Client: The target is the penicillinase repressor from Halobacteria, possibly just one domain of it: MTMRDQIWNAALEQLVAKGKFKAAEVMDELDLSERQRQTVRRTLRQLEEQGWLSRESKQSGIWRLGKKGRMLLNVSEDTIDESRE

The starting nanobody is: QVQLVESGGGLVQAGGSLRLSCAASRRLSLIAYTAWFRQAPGKEREFVAKILGSGYGPTYGDSVKGRFTISRDNAEYLVYLQMDSLKPEDTAVYYCAATRSIFAGGSPGDYDYWGQGTQVTVSS

Structure prediction before any mutation:
């Protein structure tokens, strides 16, 4: 599993749990050092550019699921249950 | 722990059809791919089909293309494998697998969640 794959998987765990994440939370989950911070940030930006992740602005530290992710991944069980209430 | 559960396997005559189903023991949100693999005795697991978590983008292994259809019921969170024009060489244990990795292809190592498998036997 590549570093890119690990970063994506860690981001998704945060998105499933909380709907958002910061880069530091991905680094903590993967036990990454500060030397790897730029690799994490670059990977998140590439995923954003591809539409898998999004931010409110390029200066935001808060990442969310992007439009492509919302269209192509399945919707959470909790979201469906809330809709039907 | 999440467990995938396959159903619909059995014995069928050559030229016949079966539909396999895959369910999760609890729902998995943000699944990127659900896939079917199969393993005949003495062989490695072989990629059969995969589909995006949304139900779009089905792809197939060459040996089943045109005969098998993977689909998803988004309301029930079930994934199906419709198997038509079955041949004796389709005899195998069929496994459902899933991953949140958007980078997954046809390798078993790409998948994080697995079922125990269901036997499909195609007789002459």
């Amino acid at each position: 599993m590549t570093m890119r794959d690990q970063i994506w998987n860690a981001a998704l765990e945060q998105l499933v749990a909380k709907g958002k994440f910061k880069a530091a939370e991905v680094m903590d989950e993967l036990d990454l050092s500060e030397r790897q911070r730029q690799t994490v940030r670059r990977t998140l930006r590439q995923l954003e550019e591809q539409g898998w992740l999004s931010r409110e602005s390029k200066q935001s530290g808060i990442w969310r699921l992007g439009k492509k992710g919302r269209m192509l991944l399945n919707v959470s069980e909790d979201t469906i249950d809330e809709s039907r209430e | 722990q999440v467990q995938l559960v396959e159903s619909g396997g059995g014995l069928v005559q050559a030229g016949g059809s079966l539909r396999l189903s895959c369910a999760a023991s609890r729902r998995l949100s943000l699944i990127a791919y659900t896939a079917w693999f199969r393993q005949a005795p003495g062989k490695e697991r072989e990629f059969v089909a995969k589909i995006l978590g949304s139900g779009y983008g089905p792809t197939y292994g060459d040996s089943v293309k045109g005969r098998f259809t993977i689909s998803r019921d988004n309301a029930e969170y079930l994934v199906y494998l419709q198997m038509d024009s079955l041949k004796p060489e389709d005899t195998a244990v069929y496994y459902c697998a899933a991953t949140r990795s958007i980078f997954a292809g046809g390798s078993p190592g790409d998948y994080d969640y697995w079922g125990q498998g269901t036997q499909v036997t195609v007789s002459s």

Consultant: Every structure and binding effect discussed here is a computer prediction rather than a measurement.

Client: Numbering each chain sequentially, does S to N at position 101 make the nanobody bind more tightly or more loosely?

Consultant: More tightly, the predictions say. In the binder's CDR3, S101 only grazes target W8 and N9. Asparagine reaches a little farther, resting against D5 on a target helix and hydrogen bonding to it, which plausibly explains the gain. Binder Y56 also picks up contact with target L72. This design becomes the baseline, the best so far, on which the next round builds.

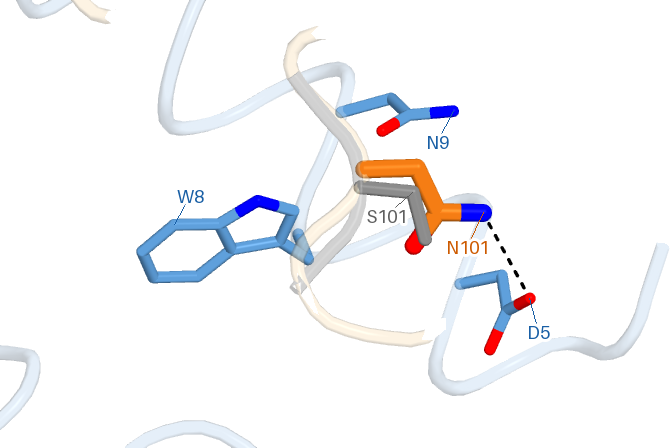
S to N at position 101 beside target D5, W8 and N9, with the old side chain gray, the new one orange and target residues blue. Dashes in these pictures mark polar contacts in a single prediction; the description keeps to bonds found in a majority of the models.

Client: Is binding preserved with F to W at position 103?

Consultant: Preserved and improved, as modelled. Binder F103 lies against target R4, D5 and W8. Tryptophan keeps those partners and adds L47, so its larger ring probably covers this helical surface more fully. Elsewhere, binder N101 loses its hydrogen bond to target D5, and binder Y56 and R100 lose contact with target L72 and V16, respectively. W103 nevertheless joins the baseline.

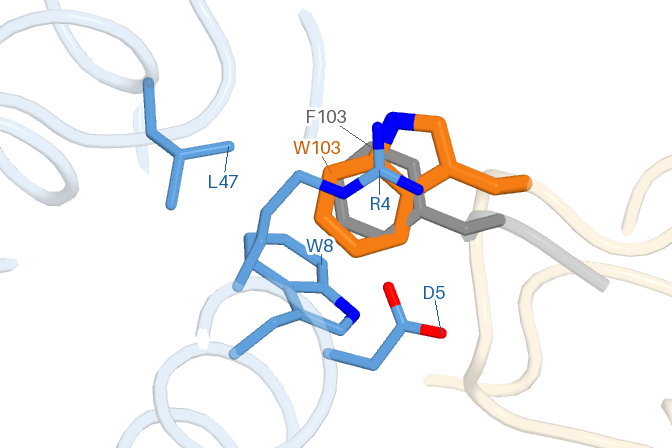
F to W at position 103, with target R4, D5, W8 and L47.

Client: Does I to S at position 102 give a better binder than the baseline?

Consultant: No, it is predicted to be a far poorer one. I102 in CDR3 sits against target W8 and W52. The serine variant has no reliable placement on the target, so its contacts are unknown. A small polar side chain is presumably a poor partner for these aromatic rings. I102 stays.

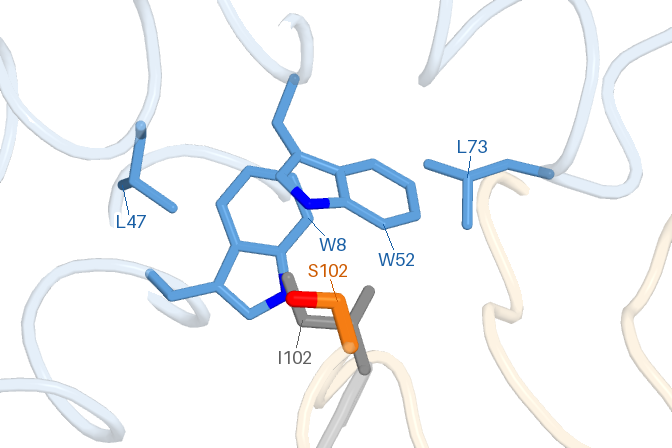
I to S at position 102, with target W8, L47, W52 and L73.

Client: Verdict on S to I at position 54 together with W to E at position 103?

Consultant: Strongly detrimental in the prediction. In the baseline, S54 of CDR2 hydrogen bonds to the backbone of target L72, while binder W103 covers target R4, D5, W8 and L47. No trustworthy complex emerges for the variant. Glutamate would remove a broad ring and bring negative charge near target D5, but this round alone cannot divide the blame. Neither substitution is kept.

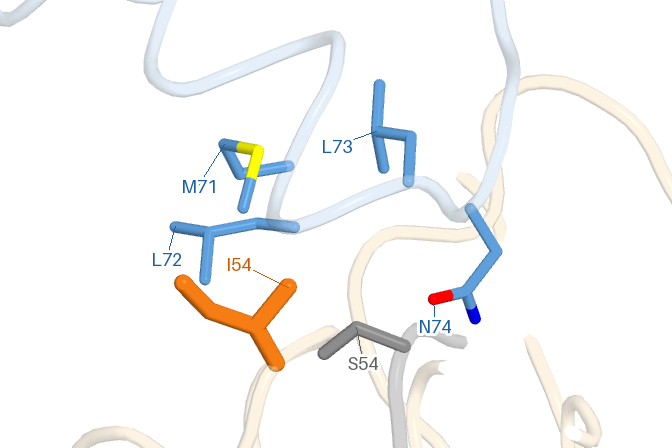
S to I at position 54, with target M71, L72, L73 and N74.

Client: True or false: S to I at position 54 alone changes binding very little.

Consultant: False; predicted binding deteriorates sharply. Isoleucine keeps the backbone-to-backbone bond with target L72 and touches M71 as well, but serine's additional hydrogen bond to the L72 backbone disappears. Binder Y56 regains target L72, while binder L30 loses target L15. This target loop seems to prefer a small hydrogen-bonding partner to hydrophobic bulk, and S54 remains.

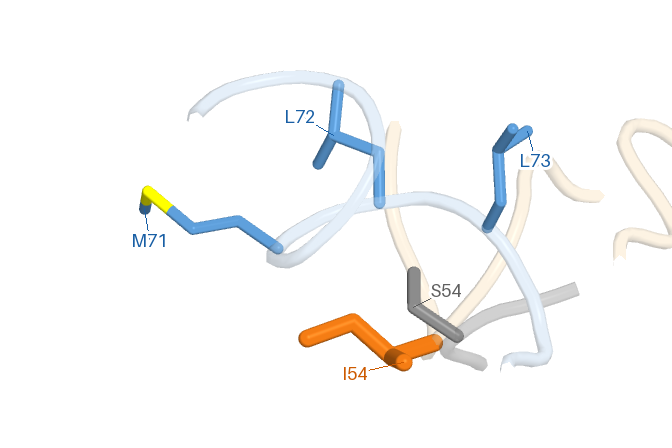
S to I at position 54, with target M71, L72 and L73.

Client: How do S to P at position 29 and L to W at position 30 together affect recognition of the target?

Consultant: Modelled recognition suffers badly. In CDR1, proline gives up the hydrogen bond from S29 to target T79. Binder L30 nestles among target L12, L15, V16, L73, V75 and T79; tryptophan trades L73 for L65 and loses a hydrogen bond to N74, although binder R72 gains one there. Crowding by the ring or stiffening by proline could be responsible. The pair is dropped.

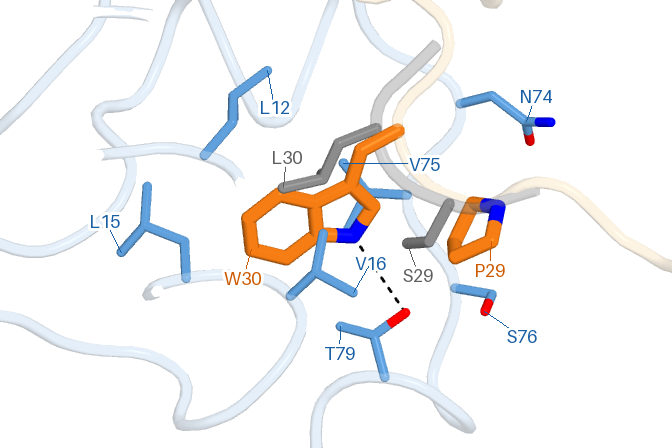
S to P at position 29 and L to W at position 30, with target L12, L15, V16, N74 and T79.

Client: Is binding tighter or looser with I to V at position 31?

Consultant: Neither; it is expected to bind about as well. The shorter valine keeps CDR1's backbone pairing with target N74 but gives up packing and another hydrogen bond with that residue. Binder R72 gains a bond to N74, which may compensate. The baseline keeps I31.

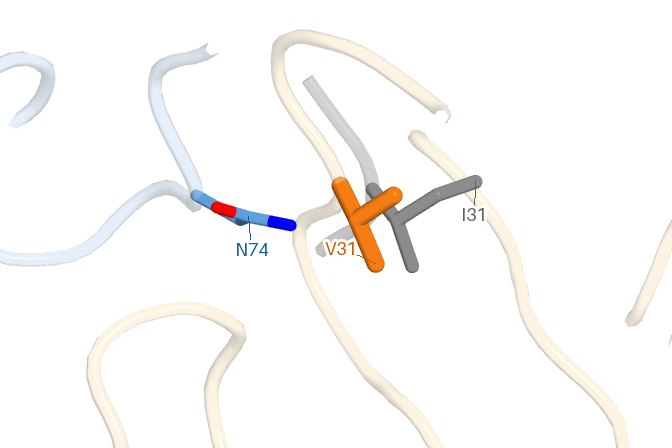
I to V at position 31, with target N74.

Client: Is binding preserved with S to N at position 29 plus L to W at position 52?

Consultant: Preserved and improved, by prediction. Binder N29 keeps a hydrogen bond to target T79 and adds bonds to S76, including its backbone. In CDR2, L52 hardly reaches target L72, whereas tryptophan lies against both L72 and the target's own W52. Binder G53 gains a backbone bond to target L72, and binder Y56 settles against that residue too. Either the polar network or the aromatic packing could drive the gain, and both substitutions enter the baseline.

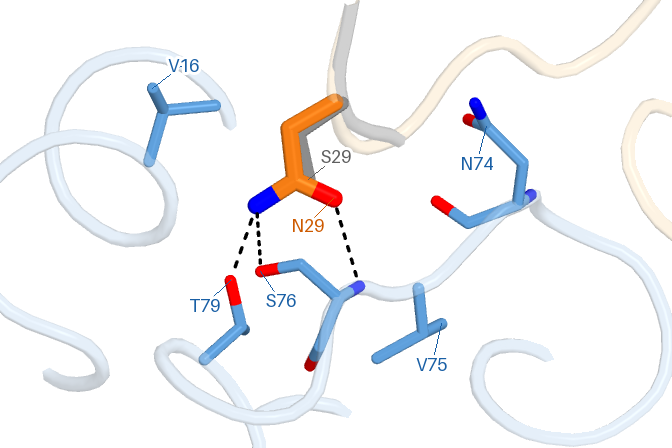
S to N at position 29, with target V16, N74, V75, S76 and T79.

Client: Does S to R at position 107 make a better binder?

Consultant: No, the two are computed to be on par. Neither side chain at this CDR3 position makes lasting contact with the target, so the added charge apparently finds no partner. S107 stays.

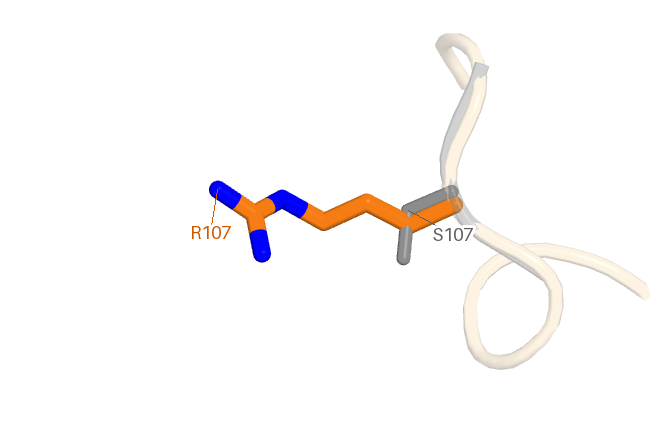
S to R at position 107, with no target residue near enough to draw.

Client: Verdict on Y to A at position 56?

Consultant: Neutral, as predicted. Y56 in CDR2 leans on target L72, and alanine only brushes it. That suggests the ring's contact contributes little. The baseline is unchanged.

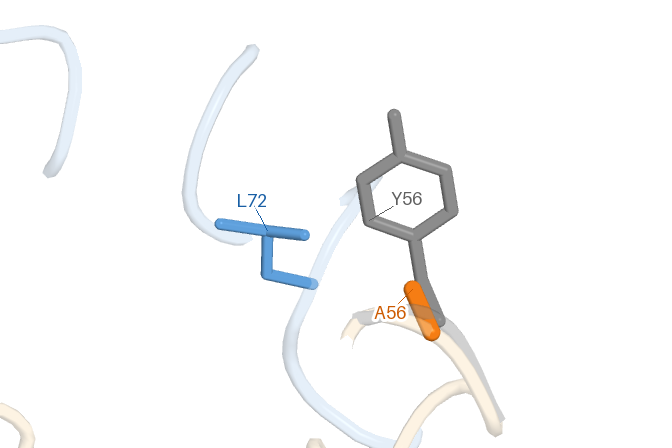
Y to A at position 56, with target L72.

Client: True or false: combining Y to A at position 56 with S to R at position 107 changes binding very little.

Consultant: True, according to the predictions. Binder A56 again just skims target L72, and R107 finds no stable partner. The substitutions behave together as they do separately, and neither is adopted.

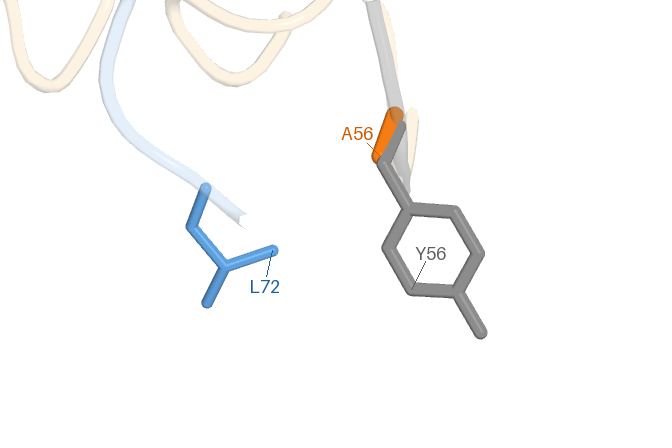
Y to A at position 56, shown beside target L72.

Client: What does I to M at position 102 do to recognition?

Consultant: Predicted recognition suffers. Methionine meets target W8 and W52 just as isoleucine does, and binder N101 even recovers its hydrogen bond to target D5. The contacts therefore don't explain the loss. Perhaps the compact, branched isoleucine fits these rings better than a flexible chain. I102 is retained.

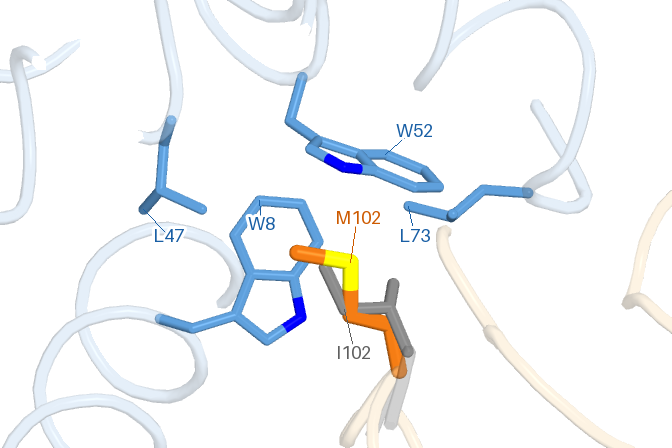
I to M at position 102, with target W8, L47, W52 and L73.

Client: Is binding tighter or looser with L to N at position 28 and W to E at position 52?

Consultant: Much looser, as modelled. The backbone hydrogen bond from binder position 28 to target N74 disappears. Glutamate loses the ring's packing against target W52 and scarcely meets L72. Binder L30 and I31 also lose some hydrogen bonding to target N74, as binder G53 does to target L72. A charge probably suits this hydrophobic patch poorly, though the two effects cannot be separated. Both substitutions are discarded.

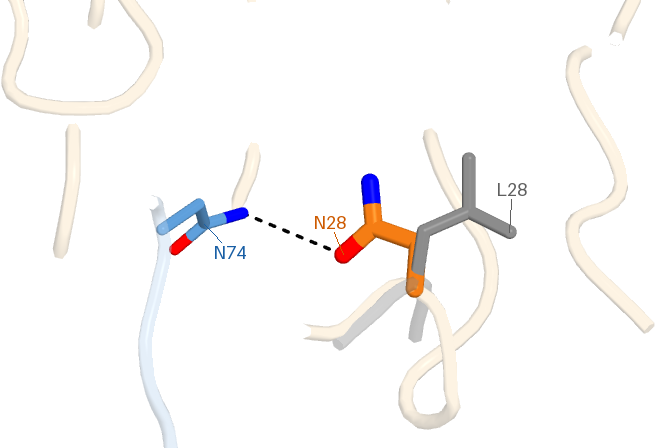
L to N at position 28, with target N74.

Client: Is binding preserved with L to Y at position 30?

Consultant: No, it is predicted to be reduced. Tyrosine keeps target L12, L15, V16 and V75 and reaches L65, but loses L73, T79 and a hydrogen bond to N74. A new contact between binder Y56 and target M71 does not make up the difference. The longer, rigid ring likely fits this hollow less well than leucine, which stays.

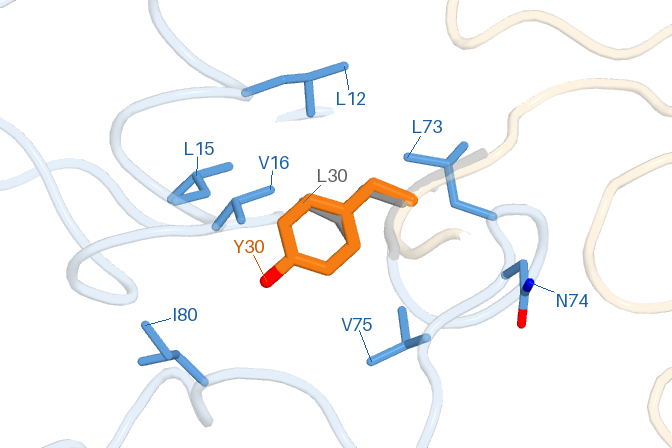
L to Y at position 30, with target L12, L15, V16, L73, N74 and V75.

Client: Does L to D at position 30 give a better binder than the baseline?

Consultant: No, a far poorer one is predicted. Leucine occupies a largely hydrophobic cluster around target L12, L15 and V16, while the aspartate variant cannot be positioned with confidence. Burying a short, charged side chain there would likely cost both packing and hydration. L30 remains.

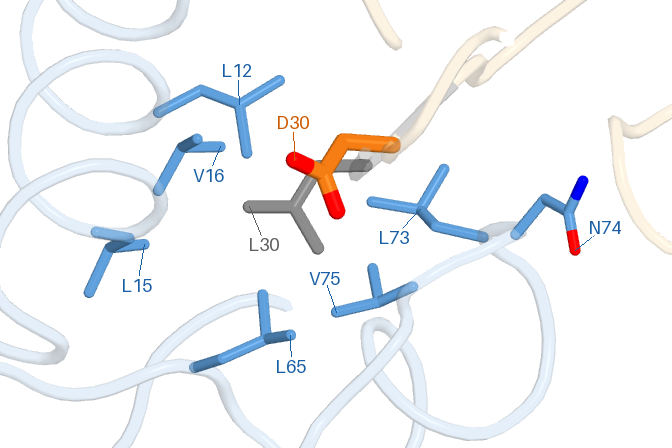
L to D at position 30, with target L12, L15, V16, L65, L73 and V75.

Client: Verdict on R to I at position 100?

Consultant: Strongly detrimental, as computed. R100 in CDR3 forms a salt bridge with target E13. Isoleucine retains the backbone hydrogen bond to target W8 and the contact with L12, and adds N9, but cannot pair with the acid. CDR1 contacts also shift, with gains and losses; binder L28 lets go of target N74, for example, and binder L30 of target L15. The missing salt bridge is the likeliest cause, and R100 stays.

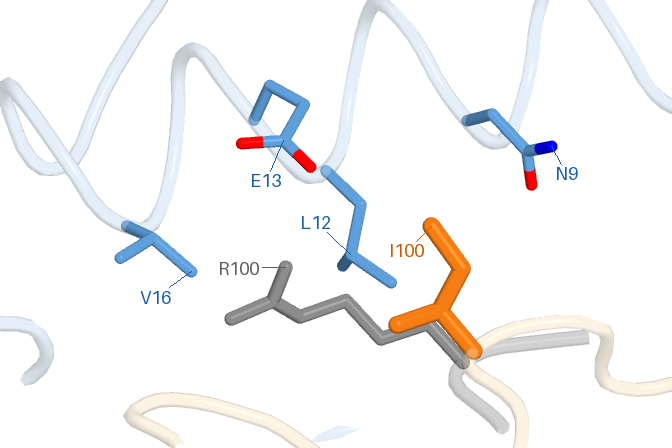
R to I at position 100, with target N9, L12, E13 and V16.

Client: True or false: S to T at position 54 changes binding very little.

Consultant: False; modelled binding deteriorates. In this baseline, binder S54 hydrogen bonds to the backbones of target M71 and L72. Threonine keeps those bonds and adds packing against M71 and L73, while binder Y56 also reaches M71. These contacts offer no clear explanation. Since threonine and isoleucine both branch next to the backbone and both fare worse, that shape may be awkward here. S54 is kept.

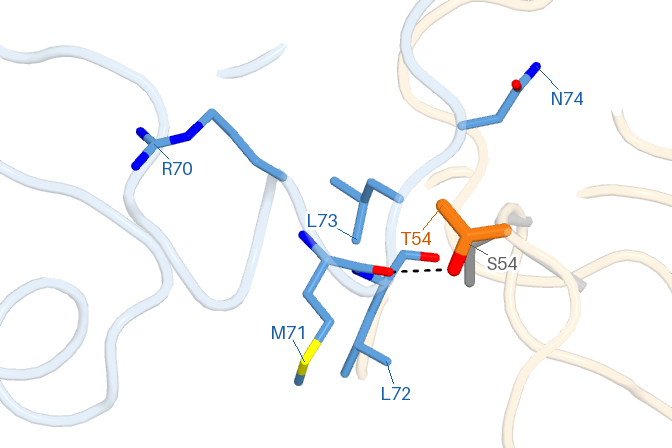
S to T at position 54, with target R70, M71, L72, L73 and N74.

Client: How does Y to H at position 56 affect recognition?

Consultant: Predicted recognition looks essentially the same. Histidine rests on target L72 as tyrosine does, so a smaller, more polar ring seems acceptable. The baseline keeps Y56.

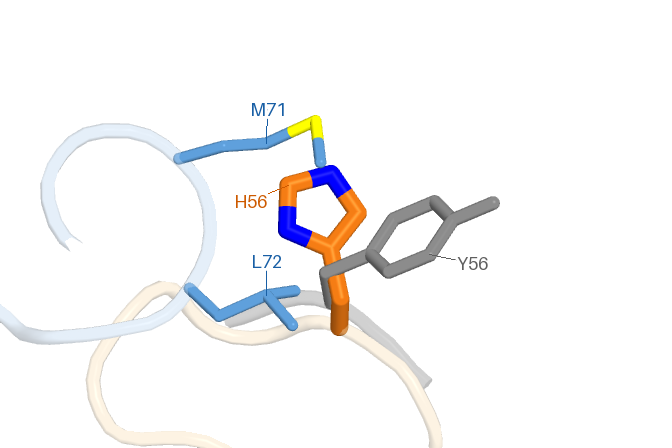
Y to H at position 56, with target M71 and L72.

Client: Is binding tighter or looser with Y to F at position 56?

Consultant: Neither; it is expected to bind about as well. Phenylalanine maintains the contact with target L72, suggesting that tyrosine's hydroxyl is dispensable. Y56 remains.

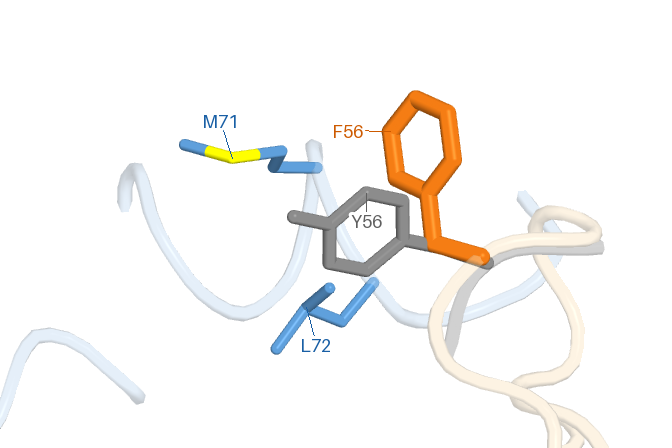
Y to F at position 56, with target M71 and L72.

Client: Which design comes out best overall?

Consultant: The one carrying S to N at position 29, L to W at position 52, S to N at position 101 and F to W at position 103. It is predicted to be far better than the start, with a confidently modelled interface. Its sequence is: QVQLVESGGGLVQAGGSLRLSCAASRRLNLIAYTAWFRQAPGKEREFVAKIWGSGYGPTYGDSVKGRFTISRDNAEYLVYLQMDSLKPEDTAVYYCAATRNIWAGGSPGDYDYWGQGTQVTVSS

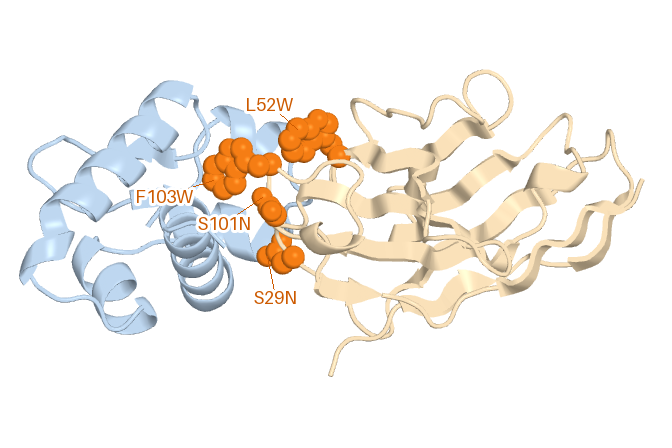
The final complex, with the target pale blue, the binder pale orange and side chains that differ from the start as orange spheres.

Client: What does this target want from a binder?

Consultant: The predictions favor well-fitted hydrophobic side chains supported by specific polar contacts. In CDR1, that means leucine at position 30 against target L12, L15 and V16, with the neighboring backbone bonded to target N74. In CDR2, it means a small serine at position 54, bonded to the backbone of target M71 and L72. Binder N29 and W52 are favored as a pair, the first reaching target S76 and T79, the second covering target W52 and L72.

In CDR3, they favor arginine at position 100 opposite target E13, asparagine at 101 beside target D5, isoleucine at 102 against target W8 and W52, and tryptophan at 103 extending to target L47.

They argue against an acid or a bulky ring at binder position 30, branching at 54, loss of the arginine at 100, and a small polar or long flexible chain at 102. Acids at 52 and 103 also look risky, though each appears only alongside another substitution. Positions 31, 56 and 107 accept the substitutions tried, with no predicted gain in binding.